# Designing a nanobody against ribosomal protein uL29

The target is uL29, a protein of the large subunit of the bacterial ribosome.

Target sequence: MAELKLKEIRRQLREMSDEDLRKEIAANRAALYDMRRQNALHQLKDTAAIRKARRQIARALTILRERELAREREGKK

Starting nanobody: QVQLQESGGGLVQAGGSLRLSCTTSGLTDILNSMSWFRQAPGEEREFVGAINLLSDSTDYADSVKGRFTISRDNAKNTFYLQMNSLKTEDTAVYYCAASLFLPSRSAKSYKYWGQGTQVTVSS

The two are predicted to dock like this:
Amino acid sequence: MAELKLKEIRRQLREMSDEDLRKEIAANRAALYDMRRQNALHQLKDTAAIRKARRQIARALTILRERELAREREGKK
Amino acid sequence: QVQLQESGGGLVQAGGSLRLSCTTSGLTDILNSMSWFRQAPGEEREFVGAINLLSDSTDYADSVKGRFTISRDNAKNTFYLQMNSLKTEDTAVYYCAASLFLPSRSAKSYKYWGQGTQVTVSS
């Protein structure tokens, strides 16, 4: 089911450090730019490829945001 | 939850060809990239090539470009590394690796790893 897949993705992302998440987000944004170009040239066969890539970036950003909010609740930084 | 296993290594003469396989199992739908790395004795693990699992775009290290090709068979959950025009410098343990994220040349970006398969190229 899609719910089990998403649960496993989130579990794996939560095992990553903030530094590693930020590195992956940056690299994936660059790769997504290339995929958008390929899509405009009708070179992507999977019509959901851009959405899938964007969703993974968003999931990683959500983990980072959750950690930022938790740190703000615990004190000043 | 994702398992990778390499096969197809062995001894081959310089100038020859060899095809490695990487069979994936488990929750493989979560993966966005697969990559091949290699490590020679006394050396650091070296990027060989990668495939973007969403776009099928490939990227190769300069040292293997034009000689090595990554392909996939989705029905068998298997990735291949076709190695042509092999050189003694290609002797190494070859690893397949996979990630939730799109391709990277850095081994640190990959969470899932096989155990490796030895490739030996004799002169």
């Amino acid at each position: 089911m899609a719910e089990l897949k998403l649960k496993e993705i989130r579990r794996q992302l939560r095992e990553m450090s903030d530094e590693d998440l930020r590195k992956e987000i940056a690299a994936n944004r660059a790769a997504l730019y290339d995929m958008r170009r390929q899509n405009a040239l009708h070179q992507l066969k999977d019509t959901a490829a851009i959405r899938k890539a964007r969703r993974q970036i968003a999931r990683a950003l959500t983990i980072l945001r959750e950690r930022e909010l938790a740190r703000e609740r615990e004190g000043k930084k | 939850q994702v398992q990778l296993q390499e096969s197809g290594g062995g001894l081959v003469q310089a100038g020859g060809s060899l095809r490695l396989s990487c069979t994936t199992s488990g929750l493989t739908d979560i993966l966005n990239s697969m990559s091949w790395f290699r490590q020679a004795p006394g050396e650091e693990r070296e990027f060989v090539g990668a495939i973007n699992l969403l776009s099928d775009s490939t990227d190769y290290a300069d040292s293997v470009k034009g000689r090595f090709t990554i392909s996939r068979d989705n029905a068998k959950n298997t990735f291949y590394l076709q190695m042509n025009s092999l050189k003694t410098e290609d002797t190494a343990v070859y690893y397949c690796a996979a990630s939730l994220f799109l391709p990277s040349r850095s081994a640190k970006s990959y969470k899932y790893w096989g155990q490796g398969t030895q490739v030996t190229v004799s002169s």

The site is mostly helical, with nonpolar residues such as target Leu13 and Met35 among charged and polar ones. The nanobody reaches it mainly through its three loops, CDR1 to CDR3, and is numbered sequentially, without an antibody scheme.

Every structure and binding effect here comes from prediction, so each is presumably a reasonable guess, but none is measured. Each candidate edits the template, the best nanobody so far, which is initially the starting design.

## N32D and L102F

Q: Asn32 in CDR1 grazes target Gln56, while Leu102 in CDR3 rests on target Asn28, Ala31 and Met35. What do N32D and L102F do?

A: They are predicted to weaken binding greatly. Asp32 forms a salt bridge with target Lys5, but the pose shifts and position 102 loses its backbone hydrogen bond to target Asn28. The ring may fit poorly here.

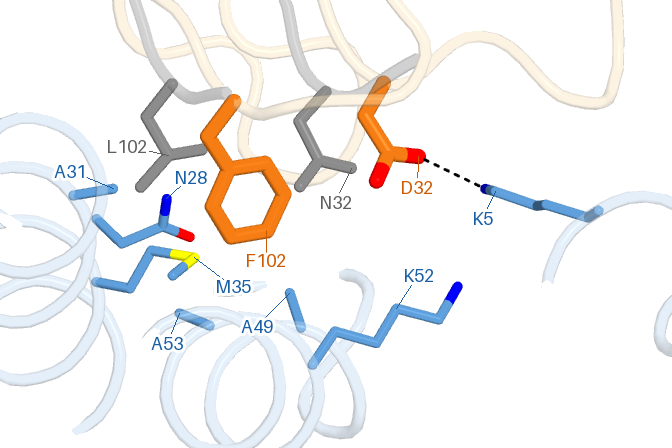
L102F and N32D near target Lys5, Asn28 and Met35, with old side chains gray, new ones orange and target residues blue. Only one of the repeated predictions is pictured each time, with dashes for its possible hydrogen bonds; the text counts only contacts that most of the models share.

## L54E, S55M and F101I

Q: In CDR2, Leu54 and Ser55 lie against target Met35. In CDR3, Phe101 spans target Leu13, Met16, Glu24, Asn28 and Ala60. How do L54E, S55M and F101I fare?

A: The set is predicted to be strongly deleterious. In a shifted pose, Met55 finds packing, but Glu54 only skims the surface and Ile101 keeps just target Met16 and Glu24. Lost nonpolar contact is a likely cost.

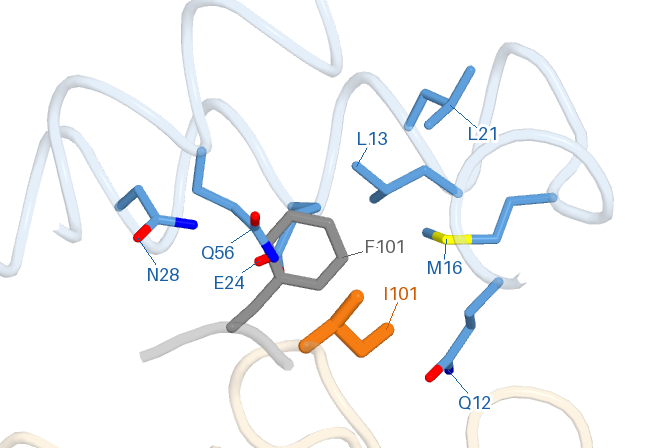
F101I near target Leu13, Met16 and Glu24.

## N32F and L100T

Q: Asn32 barely reaches the target. Leu100 in CDR3 packs against target Leu13, and its backbone bonds to target Gln56. What follows from N32F and L100T?

A: Binding is predicted to weaken sharply, and no reliable pose emerges. Threonine may be too small and polar to replace leucine, though Phe32 could also be responsible.

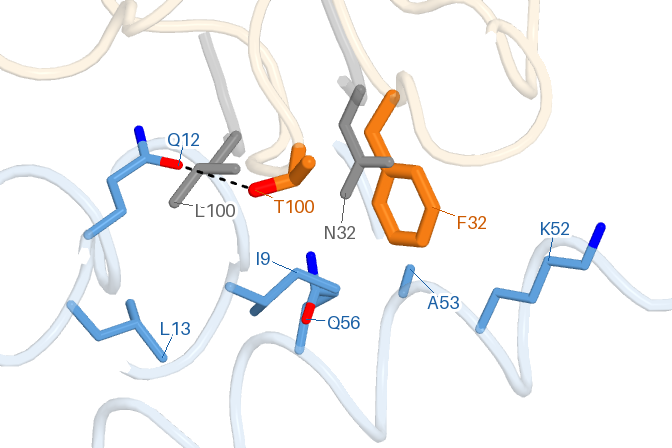
L100T and N32F near target Leu13 and Gln56.

## I30E and N52T

Q: Ile30 in CDR1 sits on target Lys5 and Ile9, and Asn52 in CDR2 brushes target Met35. What about I30E and N52T?

A: These are predicted to be highly deleterious. Glu30 keeps both neighbors, Thr52 makes no lasting contact, and the pose moves. A charge beside target Ile9 is plausibly unfavorable.

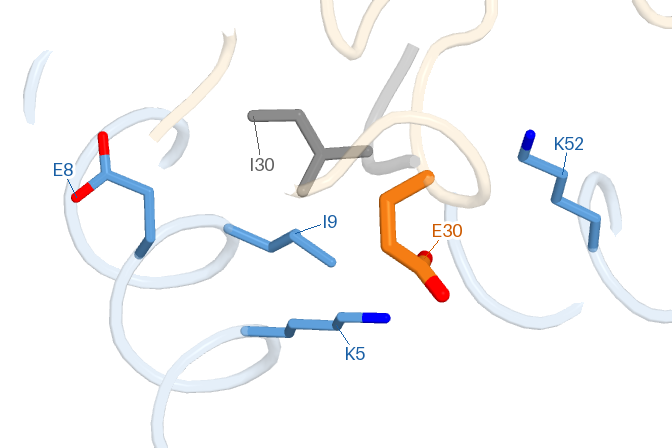
I30E near target Lys5 and Ile9.

## L27N and L102I

Q: Leu27 in CDR1 touches target Glu8, and Leu102 bonds to target Asn28. How do L27N and L102I affect binding?

A: They are predicted to weaken it substantially. Asn27 moves to target Lys5 and Ile102 to target Glu24 and Ala27. The shift costs binder Leu100 and Phe101 some packing, although contacts alone hardly explain so large a drop.

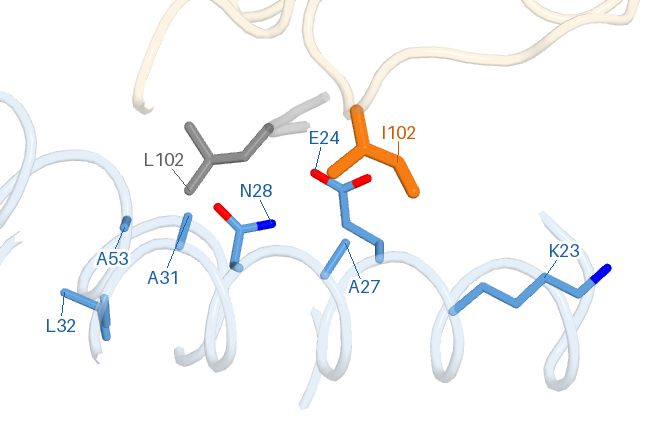
L102I near target Glu24, Ala27 and Asn28.

## N52K and L100N

Q: Asn52 is marginal to the interface, while Leu100 covers target Leu13. What happens with N52K and L100N?

A: The pair is predicted to be severely deleterious, leaving no dependable pose. As with threonine, a small polar residue at 100 may suit this nonpolar patch poorly, but Lys52 is not tested separately.

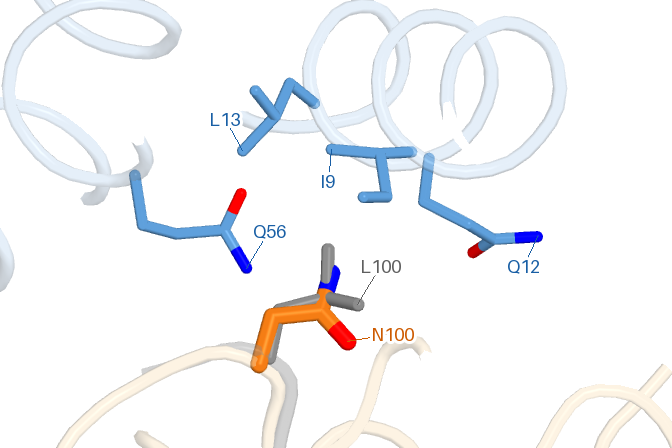
L100N, laid onto the earlier design's pose, near target Ile9, Leu13 and Gln56.

## F101T and S109E

Q: Phe101 covers target Leu13 and Met16, and Ser109 in CDR3 hydrogen-bonds to target Glu24. What do F101T and S109E bring?

A: Binding is predicted to weaken greatly, with no trustworthy placement. Threonine offers much less surface than the ring, and Glu109 could repel target Glu24.

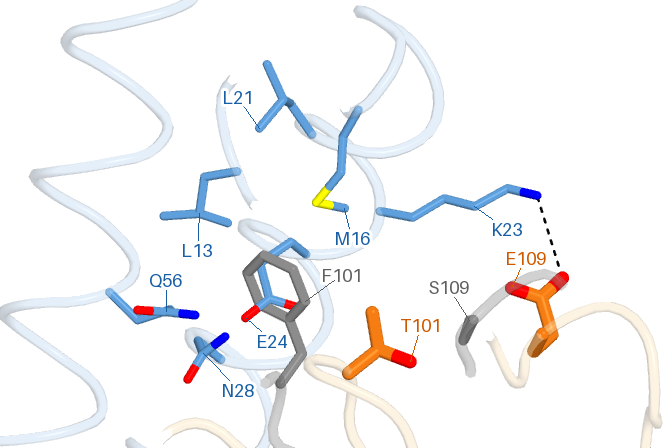
F101T and S109E near target Leu13, Met16 and Glu24.

## S57Y and F101D

Q: Ser57 in CDR2 hydrogen-bonds to target Gln38, and Phe101 lies between target Leu13 and Glu24. How do S57Y and F101D fare?

A: They are predicted to be strongly deleterious, and the pose is uncertain. Aspartate would bring negative charge to a nonpolar patch bordered by an acid, a plausible cause.

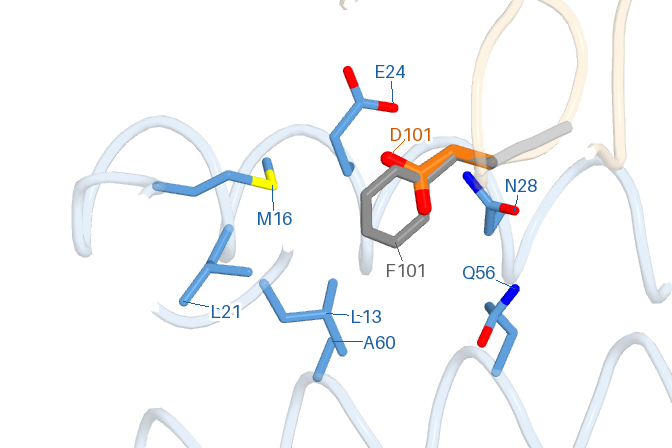
F101D, laid onto the earlier design's pose, near target Leu13, Met16 and Glu24.

## L54F and S55N

Q: Leu54 rests on target Met35, Lys52 and Ala53, and Ser55 on target Met35. What is the effect of L54F and S55N?

A: Together they are predicted to weaken binding considerably. Phe54 adds target Ala49, but Asn55 only grazes target Asp34 and Gln38, and the pose shifts. The larger ring may displace the loop.

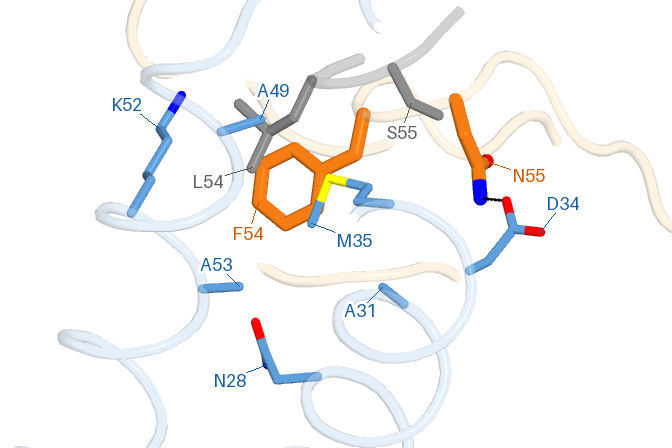
L54F and S55N near target Asp34, Met35 and Ala49.

## S57R and L102A

Q: Ser57 bonds to target Gln38, and Leu102 lies along target Asn28, Ala31 and Met35. What do S57R and L102A do?

A: They are predicted to strengthen binding, and this candidate becomes the template. Arg57 forms a salt bridge with target Asp34, despite nearby target Arg37, and the Ala102 backbone bonds to target Glu24. In the shifted pose, binder Asp29 pairs with target Lys5. The Arg57 bridge may help, but neither edit is isolated.

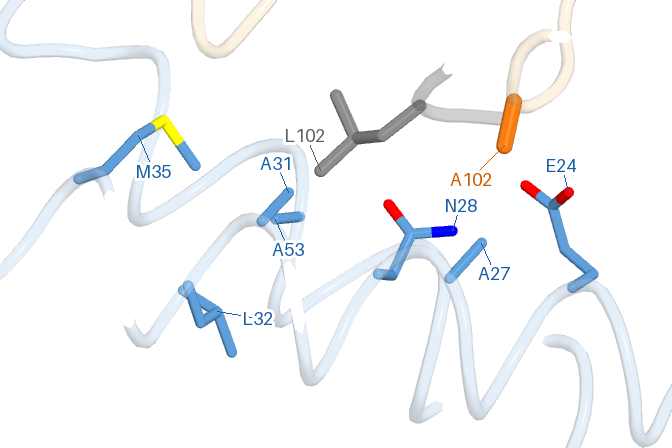
L102A near target Glu24, Asn28 and Ala31.

## R57N and Y112H

Q: Arg57 pairs with target Asp34, and Tyr112 in CDR3 hydrogen-bonds to target Gln12. What about R57N and Y112H?

A: The pair is predicted to be deleterious. Asn57 trades the salt bridge for a hydrogen bond, and His112 scarcely reaches target Gln12. Either loss could matter.

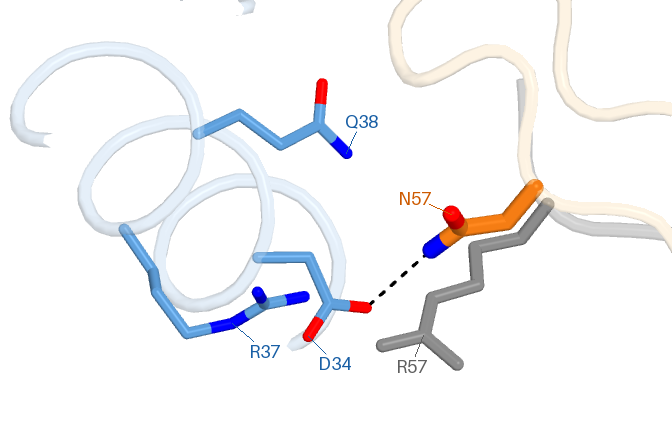
R57N near target Asp34, Arg37 and Gln38.

## S55N and S104R

Q: The Ser55 backbone now bonds to target Gln38, while Ser104 in CDR3 has no stable partner. How do S55N and S104R fare?

A: These edits are predicted to be beneficial, and both join the template. Asn55 keeps the backbone bond and adds a hydrogen bond to target Asp34, and Arg104 lies against target Lys23. S55N fared differently alongside L54F, so its value may depend on its neighbors and the pose.

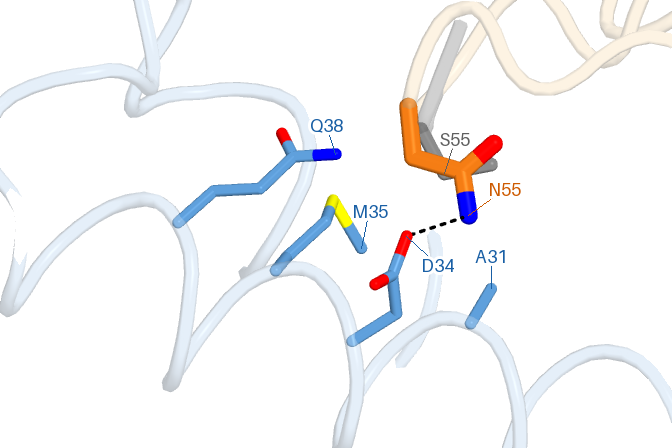
S55N near target Asp34 and Gln38.

## N32Q, M34V and A102Q

Q: Asn32 now hydrogen-bonds to target Lys52, binder Met34 in CDR1 makes no steady contact, and Ala102 bonds through its backbone to target Glu24. What follows from N32Q, M34V and A102Q?

A: Binding is predicted to strengthen, so all three are carried forward. Gln32 touches only lightly and Val34 has no stable partner. Gln102 keeps the backbone bond and packs along target Glu24, Ala27 and Asn28, which may account for the gain.

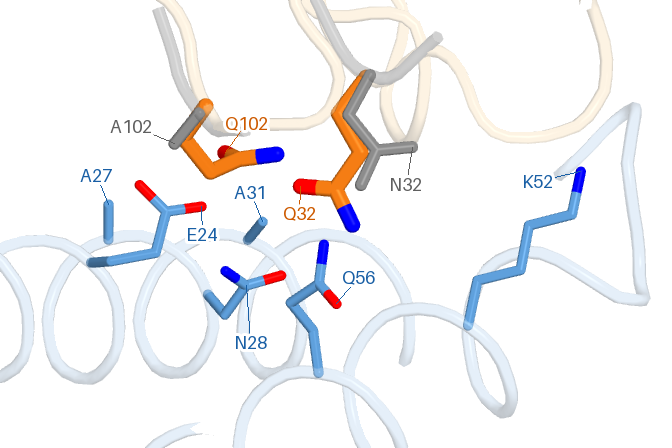
A102Q and N32Q near target Glu24, Ala27, Asn28 and Lys52.

## L27K and D29E

Q: In CDR1, Leu27 packs against target Lys5, and Asp29 forms a salt bridge with it. What do L27K and D29E do?

A: They are predicted to be about neutral, and the template stays. Lys27 makes only glancing contact, while Glu29 preserves the bridge. Either acid seems to serve.

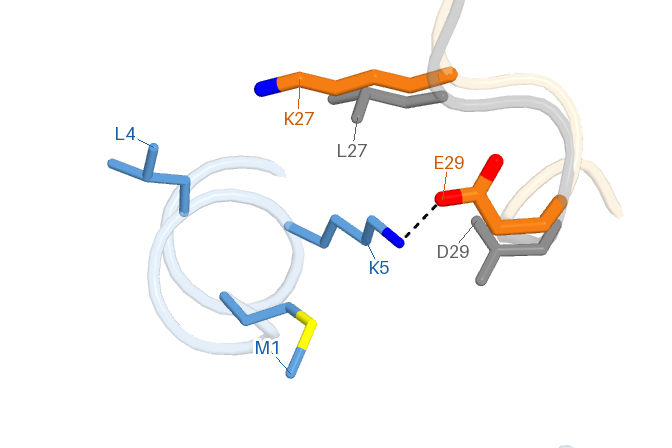
D29E and L27K near target Leu4 and Lys5.

## L27I and I30V

Q: Leu27 touches target Lys5, and Ile30 touches target Lys5 and Ile9. How do L27I and I30V compare?

A: This pair is predicted to leave binding essentially unchanged and is not kept. The same contacts persist, suggesting that similar aliphatic residues are interchangeable here.

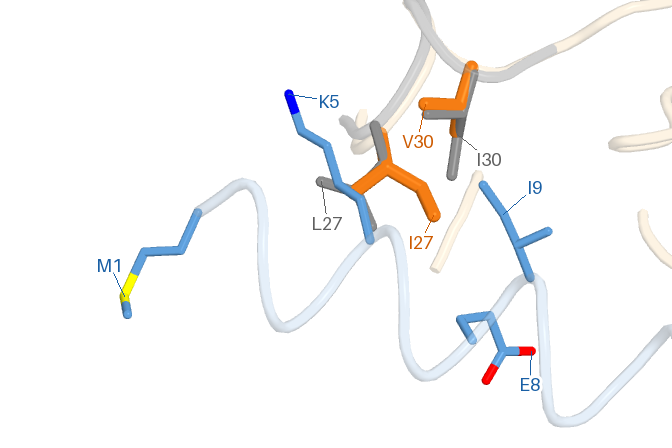
I30V and L27I near target Lys5 and Ile9.

## N55D, Q102G and A107P

Q: Asn55 bonds to target Asp34, Gln102 lines target Glu24, Ala27 and Asn28, and Ala107 in CDR3 has no steady contact. What about N55D, Q102G and A107P?

A: The set is predicted to weaken binding greatly. Asp55 loses its hydrogen bonds, perhaps repelled by target Asp34, and Gly102 retains only the backbone bond. Pro107 finds no partner but could distort the loop.

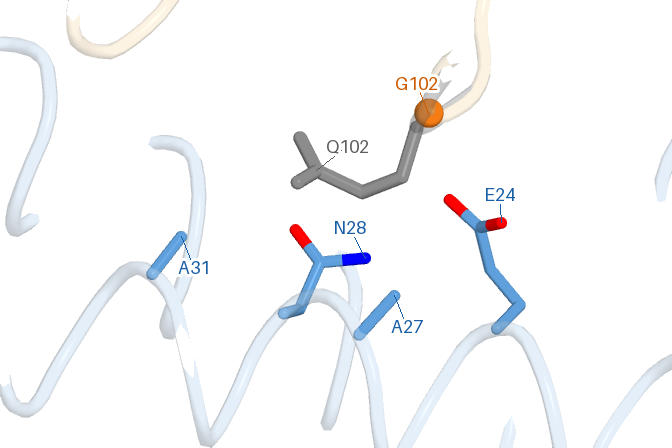
Q102G near target Glu24, Ala27 and Asn28.

## D29W, Q102V and K111N

Q: Asp29 pairs with target Lys5, Gln102 reaches target Asn28, and Lys111 in CDR3 pairs with target Glu15. What do D29W, Q102V and K111N bring?

A: They are predicted to be highly deleterious. Both salt bridges vanish, and Val102 no longer packs against target Asn28. Losing charge complementarity is a likely contributor.

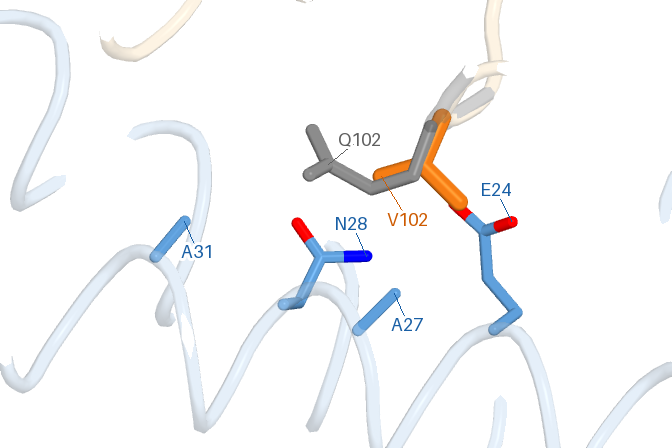
Q102V near target Glu24, Ala27 and Asn28.

## F101N, Q102Y and R104Q

Q: Phe101 covers target Gln12, Leu13, Met16, Glu24 and Gln56, Gln102 lies along target Ala27 and Asn28, and Arg104 sits near like-charged target Lys23. How do F101N, Q102Y and R104Q fare?

A: Binding is predicted to weaken sharply. Asn101 makes only a hydrogen bond to target Gln56, Tyr102 spreads to target Met16 and Lys23, and Gln104 barely engages. Relieving the like-charge pairing apparently cannot offset the losses, probably including the ring at 101.

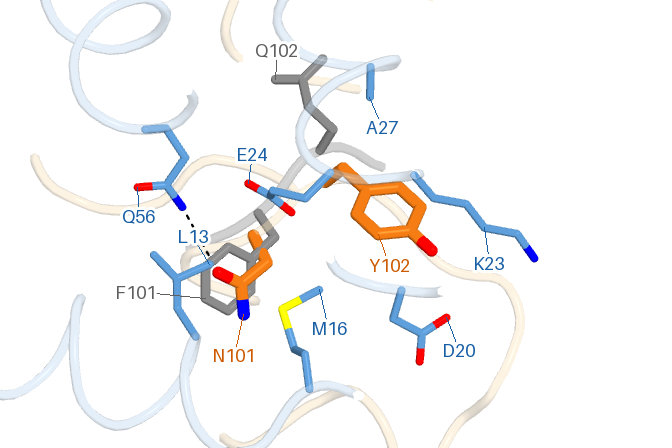
Q102Y and F101N near target Met16, Lys23 and Gln56.

## L100W and F101T

Q: Leu100 packs against target Glu8, Ile9 and Gln12, and Phe101 covers target Leu13 and Met16. What happens with L100W and F101T?

A: The pair is predicted to be deleterious. Trp100 leaves target Glu8 and Ile9 to cover target Gln12, Leu13 and Met16, while Thr101 keeps only target Met16 and Glu24. Tryptophan may partly replace the missing ring.

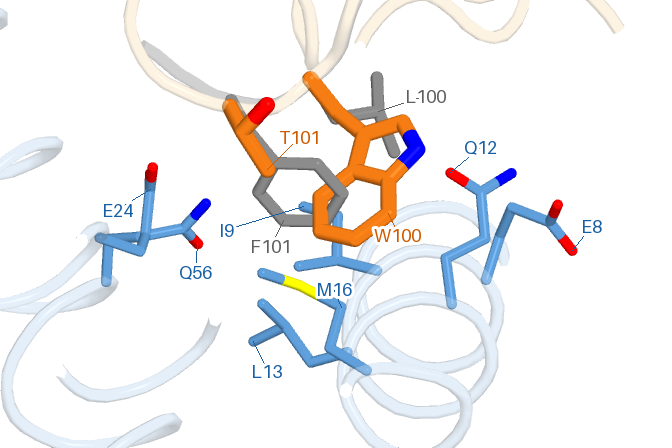
L100W and F101T near target Ile9, Leu13 and Met16.

## What the target wants

The best design carries N32Q, M34V, S55N, S57R, L102Q and S104R. It is predicted to bind far better than the start, with a confidently modelled interface.

Final sequence: QVQLQESGGGLVQAGGSLRLSCTTSGLTDILQSVSWFRQAPGEEREFVGAINLLNDRTDYADSVKGRFTISRDNAKNTFYLQMNSLKTEDTAVYYCAASLFQPRRSAKSYKYWGQGTQVTVSS

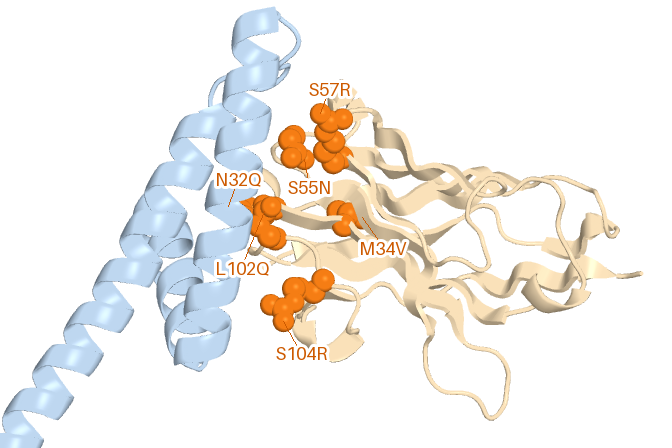
The final complex, with the target pale blue, the binder pale orange and side chains that differ from the start as orange spheres.

Since edits always come in groups, single-position preferences are inferences. The predictions favor a nonpolar core, with binder Leu100 and Phe101 over target Ile9, Leu13 and Met16, Leu54 on target Met35, and isoleucine or valine at 30. Glutamine at 102 suits the stretch from target Glu24 to Asn28.

Around that core, they favor complementary polar groups: an acid at binder position 29 for target Lys5, Asn55 and Arg57 for target Asp34, Lys111 for target Glu15, and Tyr112 for target Gln12. Position 27 appears tolerant in the final pose.

The predictions argue against small or polar residues at 100 and 101, acids at 30, 54 and 55, a ring at 54, and giving up the salt bridges. Candidates with aromatic, beta-branched or glycine residues at 102 also fare poorly.